# Mutating a nanobody against a Cellvibrio DUF3997 protein

The target was a DUF3997 domain-containing protein from an unclassified Cellvibrio.

Target sequence: MKRVLLLFFAFFLSGCDSGTEWRDGKYEVIWIDTPGLSLNLNVGDGASVERVPPNVVAVGGNSHYIVVKQSNIKSKEIAYFYLEKEKDNIYKNANEIMKGPLSEAKFIELSRRLGLPKFTKEFHY

Starting nanobody, numbered sequentially: QVQLVESGGGLVQAGDSLRLSCAASGLTLSRAYVGWFRQAPGREREFVASILRSGSTDYGTDSVKGRFAISRDNAKNTMYLQMNSLKPEDTAVYYCAALEVDSPTNSYTYWGQGTQVTVSS

Co-folded model of the target and the binder:
């Protein structure tokens, strides 16, 4: 309901309303602008850069990885992503770091091979 | 157009100090997220140091803690990396980077061409 007000202001201005639904260090699942949650990397001084666009429906992390389950806003297609924390930094683009979009089958295969973390937070929006 | 130009690299002995410079044109460094990276042969590019718009600093690995210091001169639109107590393992090409963030979905990183630092034992 309050998400319509966030569409009026980008994250450039103070007074923009947003919420953090999950955090792992500098990684945050937040709501901004439009309906839906995104995975972002906090870059400091009140700014962040997007890693996975809306709509994030589940997330998890361990010391090495972040994993994300995403439902495409329009098609509702499910996609999976992961990233390796130690290879990431604020100067890299999302396409340099994020692995995905992956099918469920491919994600399960990679999860077993790499030891990816379980999803520990689900979002019901 | 944005350009970042590194200078100050060279060949030095272990234990020496060296100061790298990154001069910017087409971009105001005090309004960007700026940092130094390095890449040794056969290795991935490694984060060294950054300085936020607020002036807050961050440093990468334990190998640089207490030896390197990042700073910025706003009047000269130039960023510096002071490197003290240099070791052969610091041998790398050093890159300046600057991130502009308009929004979470609209950001861009500029890179310099790099300057070589070689530390002999």
């Amino acid at each position: 309901m309050k998400r319509v007000l966030l569409l009026f202001f980008a994250f450039f201005l103070s007074g923009c309303d947003s919420g953090t639904e999950w955090r792992d260090g500098k990684y945050e699942v937040i709501w901004i602008d439009t309906p839906g949650l995104s995975l972002n990397l906090n870059v400091g001084d009140g700014a962040s850069v997007e890693r996975v666009p809306p709509n994030v429906v589940a997330v998890g992390g361990n010391s090495h990885y972040i994993v994300v389950k995403q439902s495409n806003i329009k098609s509702k297609e499910i996609a999976y992503f992961y990233l390796e924390k130690e290879k990431d930094n604020i100067y890299k683009n999302a396409n340099e770091i994020m692995k995905g979009p992956l099918s469920e089958a491919k994600f399960i295969e990679l999860s077993r091979r790499l030891g990816l973390p379980k999803f520990t937070k689900e979002f019901h929006y | 157009q944005v350009q970042l130009v590194e200078s100050g690299g060279g060949l030095v002995q272990a234990g020496d100090s060296l100061r790298l410079s990154c001069a910017a044109s087409g971009l105001t460094l005090s309004r960007a997220y700026v940092g130094w990276f390095r890449q040794a042969p056969g290795r991935e590019r490694e984060f060294v140091a950054s300085i936020l718009r607020s002036g807050s600093t961050d440093y990468g690995t334990d190998s640089v803690k207490g030896r390197f210091a990042i700073s910025r001169d706003n009047a000269k639109n130039t960023m510096y990396l002071q490197m003290n107590s240099l070791k052969p393992e610091d041998t790398a090409v050093y890159y300046c980077a600057a991130l502009e963030v308009d929004s979470p979905t609209n950001s861009y990183t500029y890179w310099g061409q790099g300057t070589q630092v070689t530390v002999s034992s």

All structures and changes in binding described here came from computation, not measurement.

## Round 1: S103G/P104S

In the nanobody's CDR3, S103 grazed target S48, and P104 shared a backbone hydrogen bond with target E50. The predicted interaction suffered greatly in the S103G/P104S variant. No reliable pose emerged. Adding glycine while removing proline may have made the loop too flexible, though neither mutation could be blamed individually.

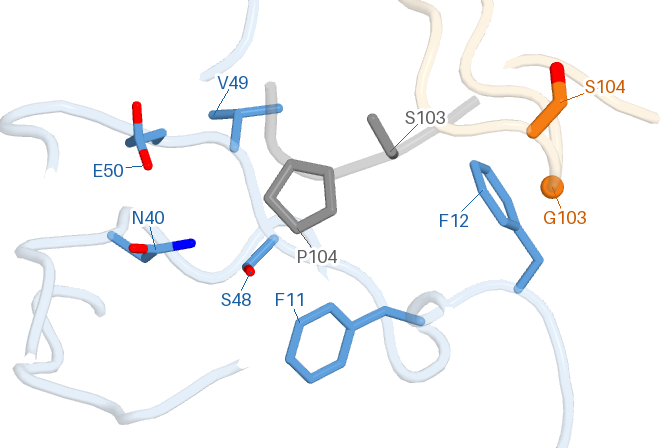
S103G/P104S overlaid on the parent's pose near target S48, V49 and E50, with old side chains gray, new ones orange and target residues blue. Throughout, dashed lines are the polar contacts of just the one model drawn; the discussion ignores those that don't recur across predictions.

## Round 2: S50R

S50 in CDR2 lightly touched target Y91. Relative to the parent, S50R sharply weakened the predicted association. The variant could not be placed with confidence, perhaps because a long, charged side chain fitted poorly beside the aromatic ring.

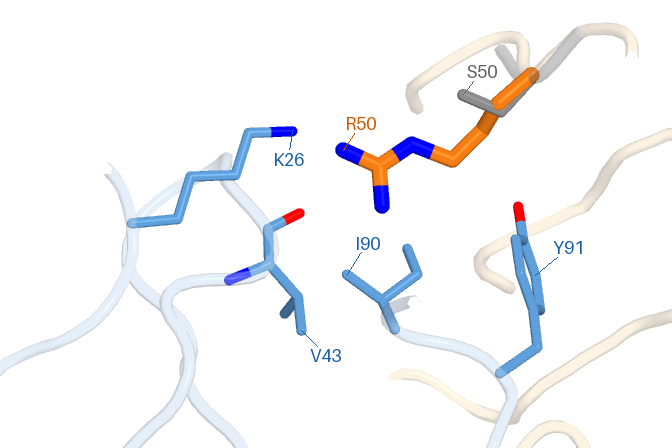
S50R overlaid on the parent's pose, with target K26, V43, I90 and Y91.

## Round 3: T105S

T105 in CDR3 rested against target E50. For T105S, the predicted outcome was a large loss of affinity. No dependable pose was found. Serine keeps threonine's hydroxyl but lacks its methyl group, which may have supported packing or loop shape in this parent.

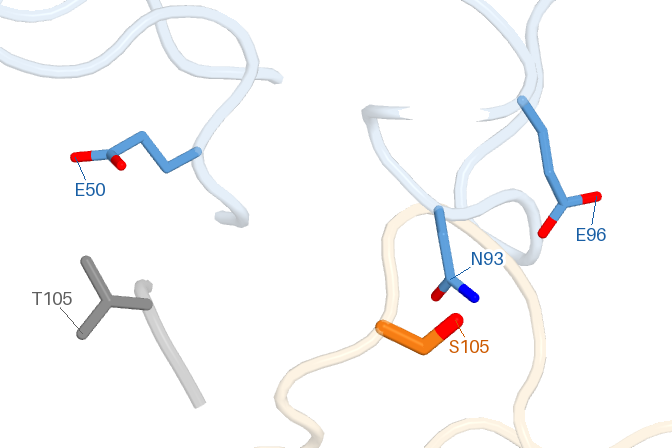
T105S overlaid on the parent's pose, with target E50, N93 and E96.

## Round 4: L52T

L52 in CDR2 made only glancing contact with target V43, G44 and D45. With L52T, predicted binding improved, and the variant became the parent. T52 formed a hydrogen bond to target D45, suggesting that a small hydroxyl side chain suited this acidic neighbor better than a hydrocarbon did.

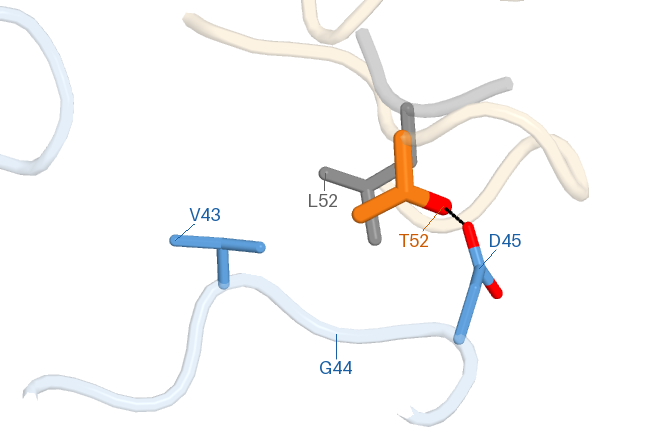
L52T beside target V43, G44 and D45.

## Round 5: T105S

In the parent carrying L52T, binder T105 still lay against target E50. The modelled interaction suffered badly with T105S, which again yielded no trustworthy pose. The change in CDR2 had apparently not relieved CDR3's dependence on threonine.

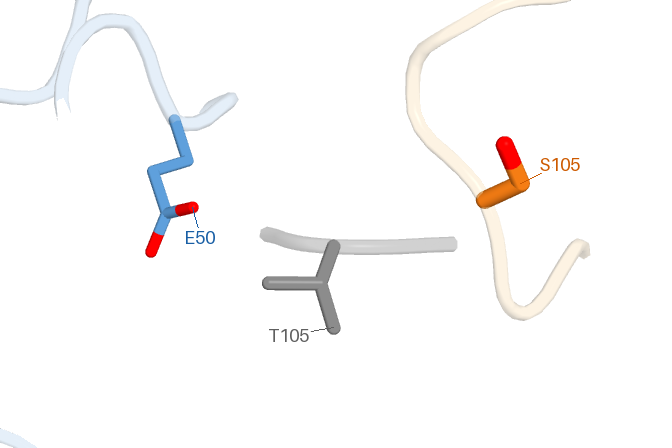
T105S overlaid on the parent's pose beside target E50.

## Round 6: S54K/V101H

S54 in CDR2 hydrogen-bonded to target D45 through its backbone and side chain, while V101 in CDR3 leaned on target V49. Compared with the parent, S54K/V101H weakened the computed association.

K54 kept the backbone bond, but its side chain merely lay against target D45, forming no salt bridge. H101 left target V49 to contact A47 and hydrogen-bond to the S48 backbone. Losing either the serine's bond or the valine's hydrophobic contact could have been responsible.

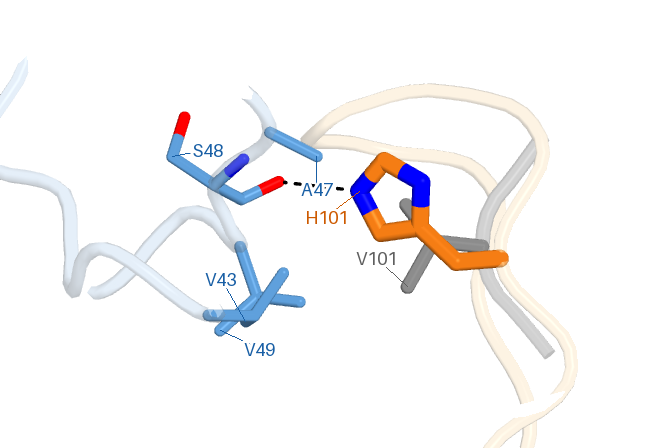
V101H with target V43, A47, S48 and V49.

## Round 7: A98R

A98 in CDR3 just brushed target Y91. The prediction for A98R was a steep drop in affinity. There was no convincing pose to inspect, but arginine may have been too large for this position at the base of the loop.

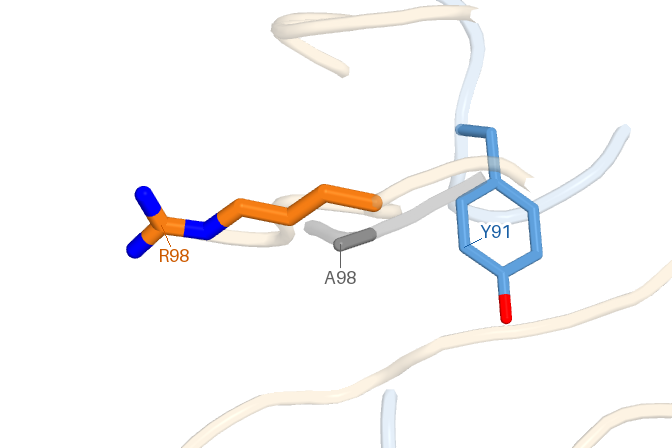
A98R overlaid on the parent's pose beside target Y91.

## Round 8: T105S/Y108R

Within CDR3, T105 sat against target E50, whereas Y108 had no persistent contact with the target. With T105S/Y108R, modelled binding improved, and both mutations joined L52T in the parent.

S105 only skimmed target E50, R108 found no lasting partner, and binder L99 gained contact with target V49. Because T105S alone had fared badly in the same parent, Y108R made the difference, although it was never tested by itself. Its contacts did not explain why. It may have reshaped the loop or offered a favorable charge near the target's acidic residues.

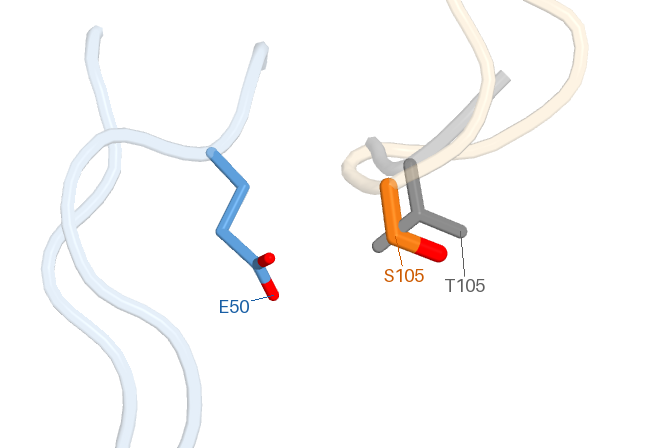
T105S beside target E50.

## Round 9: V34P

V34 in CDR1 hydrogen-bonded to target Y91 through its backbone. The predicted interaction benefited from V34P, which was carried forward.

P34 kept that bond. Binder Y33 recovered a backbone hydrogen bond to target Y91 that had lapsed since the start, and binder S50 settled against the same tyrosine, while binder V101 lost contact with target V49. Proline restricts backbone rotation, so it plausibly held CDR1 in a shape suited to receiving the tyrosine.

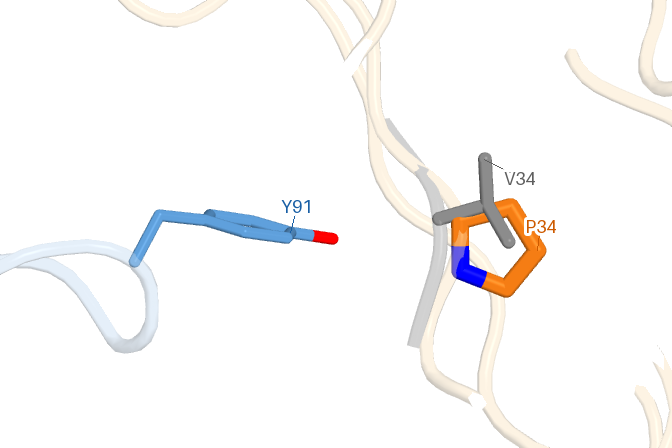
V34P beside target Y91.

## Round 10: L99W

L99 in CDR3 nestled against target V49, I90 and Y91. Relative to the parent, L99W greatly weakened the expected association. No credible pose remained. Leucine probably already filled this hydrophobic space, leaving too little room for a rigid indole ring.

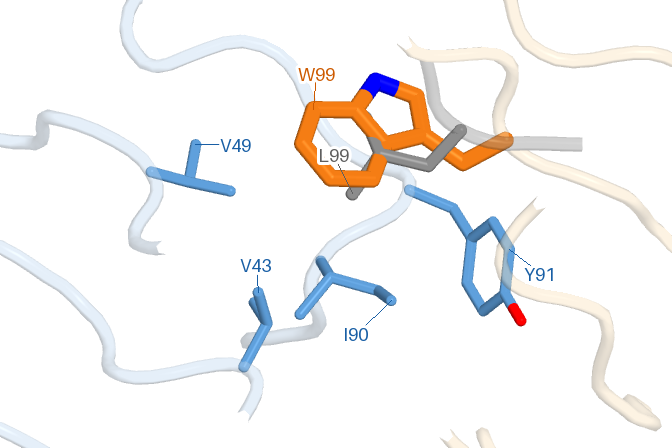
L99W overlaid on the parent's pose, with target V43, V49, I90 and Y91.

## Round 11: P34Y

Binder P34 engaged target Y91 through a backbone hydrogen bond. For P34Y, the computed outcome was a large loss of affinity. Y34 retained the bond, but target Y91 lost its hydrogen bond to binder Y33 and its packing with binder S50. These contacts had arrived with proline, supporting the idea that this position acted through backbone shape.

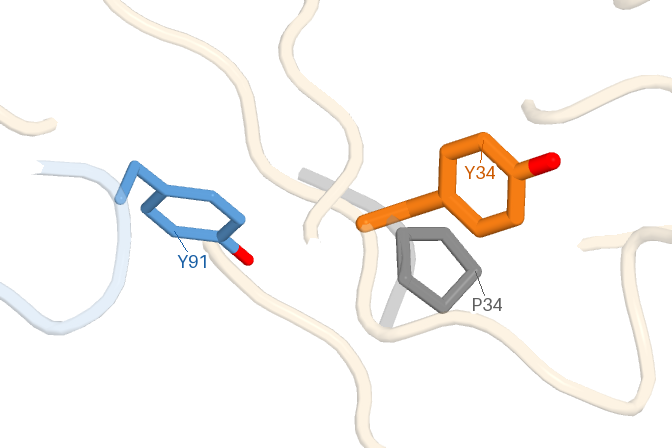
P34Y beside target Y91.

## Round 12: S105R

S105 in CDR3 made marginal contact with target E50. With S105R, predicted binding held about steady, and the parent kept serine. R105 lay along target E50 and formed a salt bridge with it. The cost of desolvating the charges and ordering a flexible side chain may have cancelled the benefit.

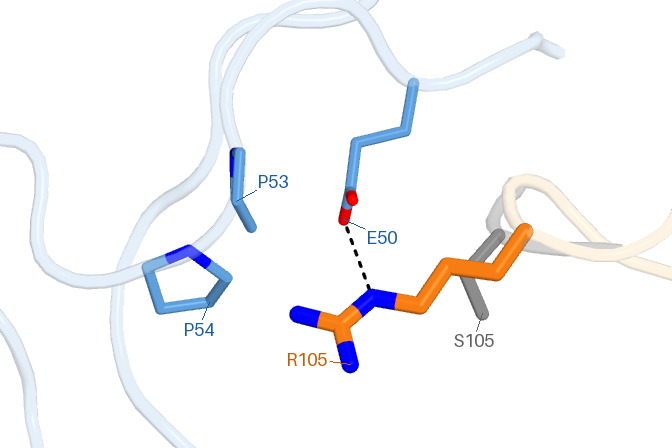
S105R with target E50, P53 and P54.

## Round 13: S50W

Binder S50 by now sat snugly against target Y91. The modelled interaction suffered in the S50W variant. W50 reached target I90 as well as Y91, so broader contact did not mean a better fit. Together with S50R, this suggested that the position was best left small.

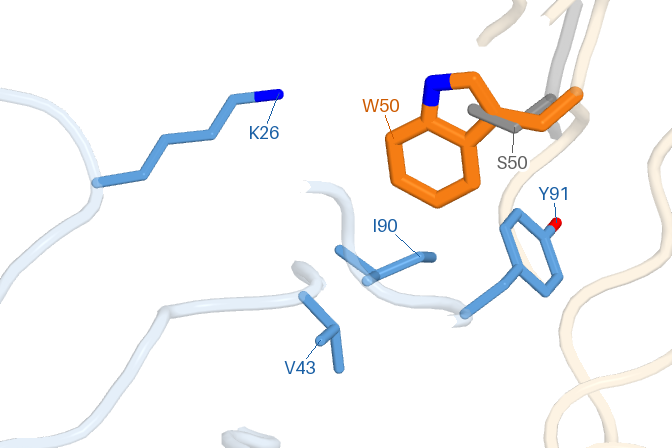
S50W with target K26, V43, I90 and Y91.

## Round 14: S54V/P104Q

Binder S54 hydrogen-bonded to target D45, and binder P104 paired backbone to backbone with target E50. Against the parent, S54V/P104Q weakened the predicted association.

V54 kept the backbone bond to target D45 but replaced the hydroxyl's bond with simple packing. Q104 gave up target E50 for a hydrogen bond to target D33, and binder S105 gained hydrogen bonds to target N40 and S48. These new bonds apparently did not repay the losses, though the two mutations' effects could not be separated.

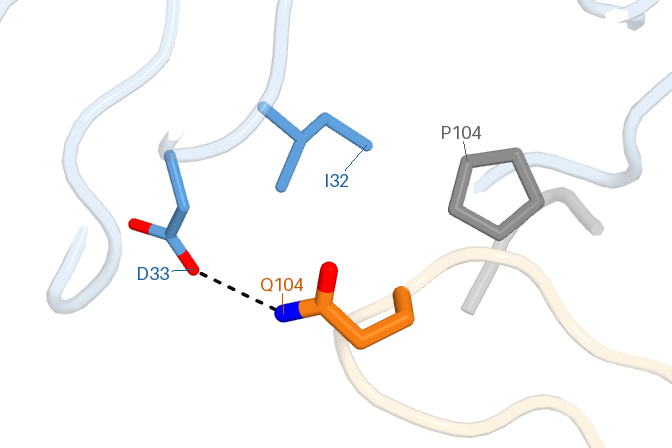
P104Q near target I32 and D33, with the parent overlaid on the variant's pose.

## Round 15: Y33R

Y33 in CDR1 contacted target V43, hydrogen-bonded to the backbone of target G44, and used its own backbone to bond to target Y91. The predicted result of Y33R was a loss of affinity.

R33 preserved those interactions, added a hydrogen bond to the target's V43 backbone, and reached target I90. However, binder R53 lost its bond to the backbone of target D45. A second arginine near this turn may have disturbed the first.

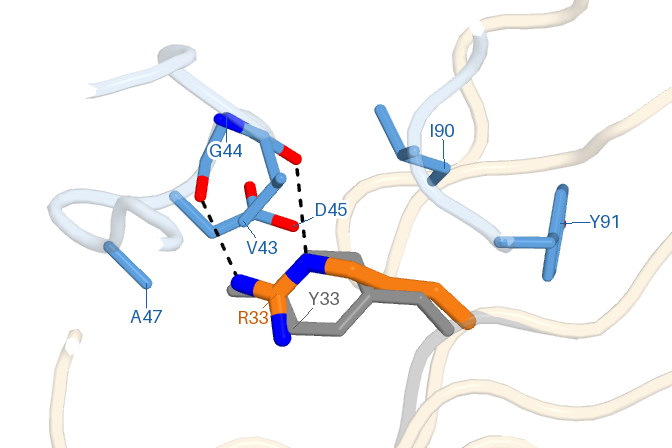
Y33R with target V43, G44, D45, A47, I90 and Y91.

## Round 16: G35L

G35 in CDR1 formed a backbone hydrogen bond with target Y91. With G35L, computed binding weakened severely.

L35 touched target I90 instead, and binder W111 came against target Y91. That tyrosine lost its bonds to the backbone of binder residues 33 to 35, along with its contact with binder S50. Leucine likely occupied space that glycine had left open for the ring.

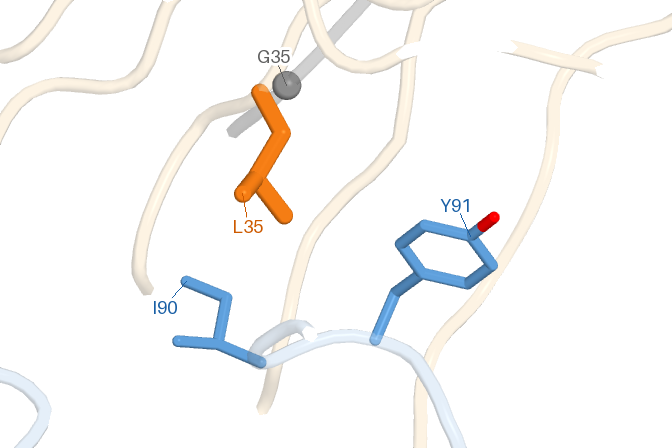
G35L with target I90 and Y91.

## Round 17: T109W

T109 in CDR3 pressed against target Y91 and hydrogen-bonded to its backbone. The predicted interaction suffered heavily with T109W.

The nanobody shifted on the target. W109 contacted target V49, Y91 and N93 and hydrogen-bonded to I90 and N93, while binder S107 paired with the backbone of target E50. Meanwhile, binder Y33 lost its bonds to target G44 and Y91, and binder P34 also lost its bond to that tyrosine. Accommodating tryptophan seemed to pull CDR1 out of position.

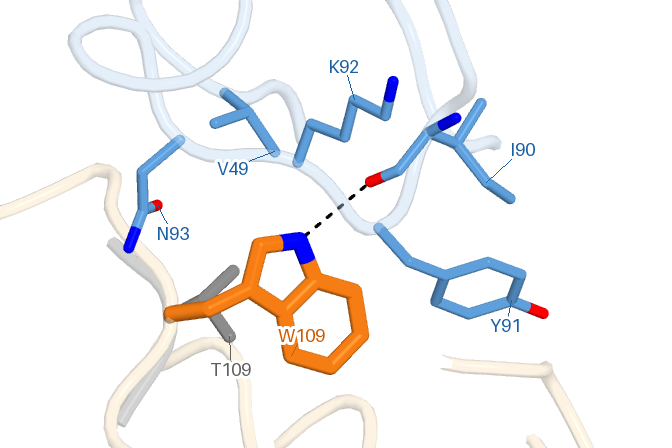
T109W near target V49, I90, Y91, K92 and N93, with the parent overlaid on the variant's pose.

## The final design: V34P/L52T/T105S/Y108R

The best design was the parent established in round 9, which was predicted to bind far better than the starting nanobody and had a confidently modelled interface.

Final sequence: QVQLVESGGGLVQAGDSLRLSCAASGLTLSRAYPGWFRQAPGREREFVASITRSGSTDYGTDSVKGRFAISRDNAKNTMYLQMNSLKPEDTAVYYCAALEVDSPSNSRTYWGQGTQVTVSS

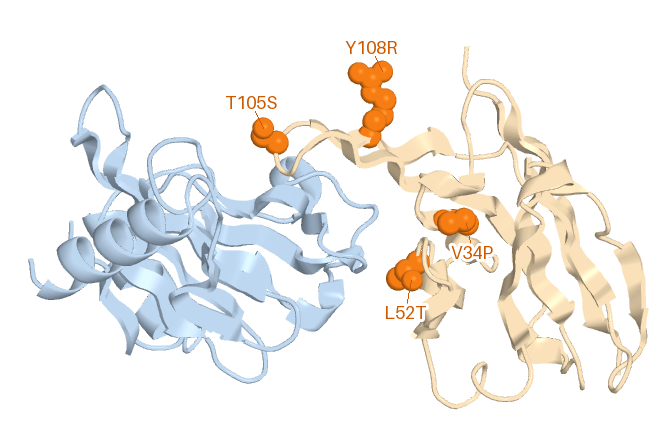
The final complex, with the target pale blue, the binder pale orange and the V34P/L52T/T105S/Y108R side chains as orange spheres.

## What this target wants from a binder

Above all, the predictions favored a close fit around target Y91. The binder's backbone at Y33, P34 and G35 supplied hydrogen bonds, while its F37, S50, A97, L99 and T109 surrounded the tyrosine. The preferred residues were tyrosine over arginine at 33, rigid proline at 34, glycine at 35, and small side chains at 50 and 98. A medium-sized hydrophobe at 99 covered target V49, I90 and Y91, and a compact hydroxyl side chain at 109 reached the tyrosine's backbone.

Around target D45, the models favored a polar CDR2, with R53 and S54 providing hydrogen bonds, although S54 was only ever replaced alongside another mutation. Threonine was preferred to leucine at 52, even though its bond to target D45 was not among the final contacts. In CDR3, the P104 backbone held target E50, and serine at 105 was favorable only in company with R108.

The main thing to avoid, according to the predictions, was added bulk around target Y91. Larger side chains often made new contacts there, yet predicted binding fell, especially when CDR1 lost backbone hydrogen bonds to that tyrosine.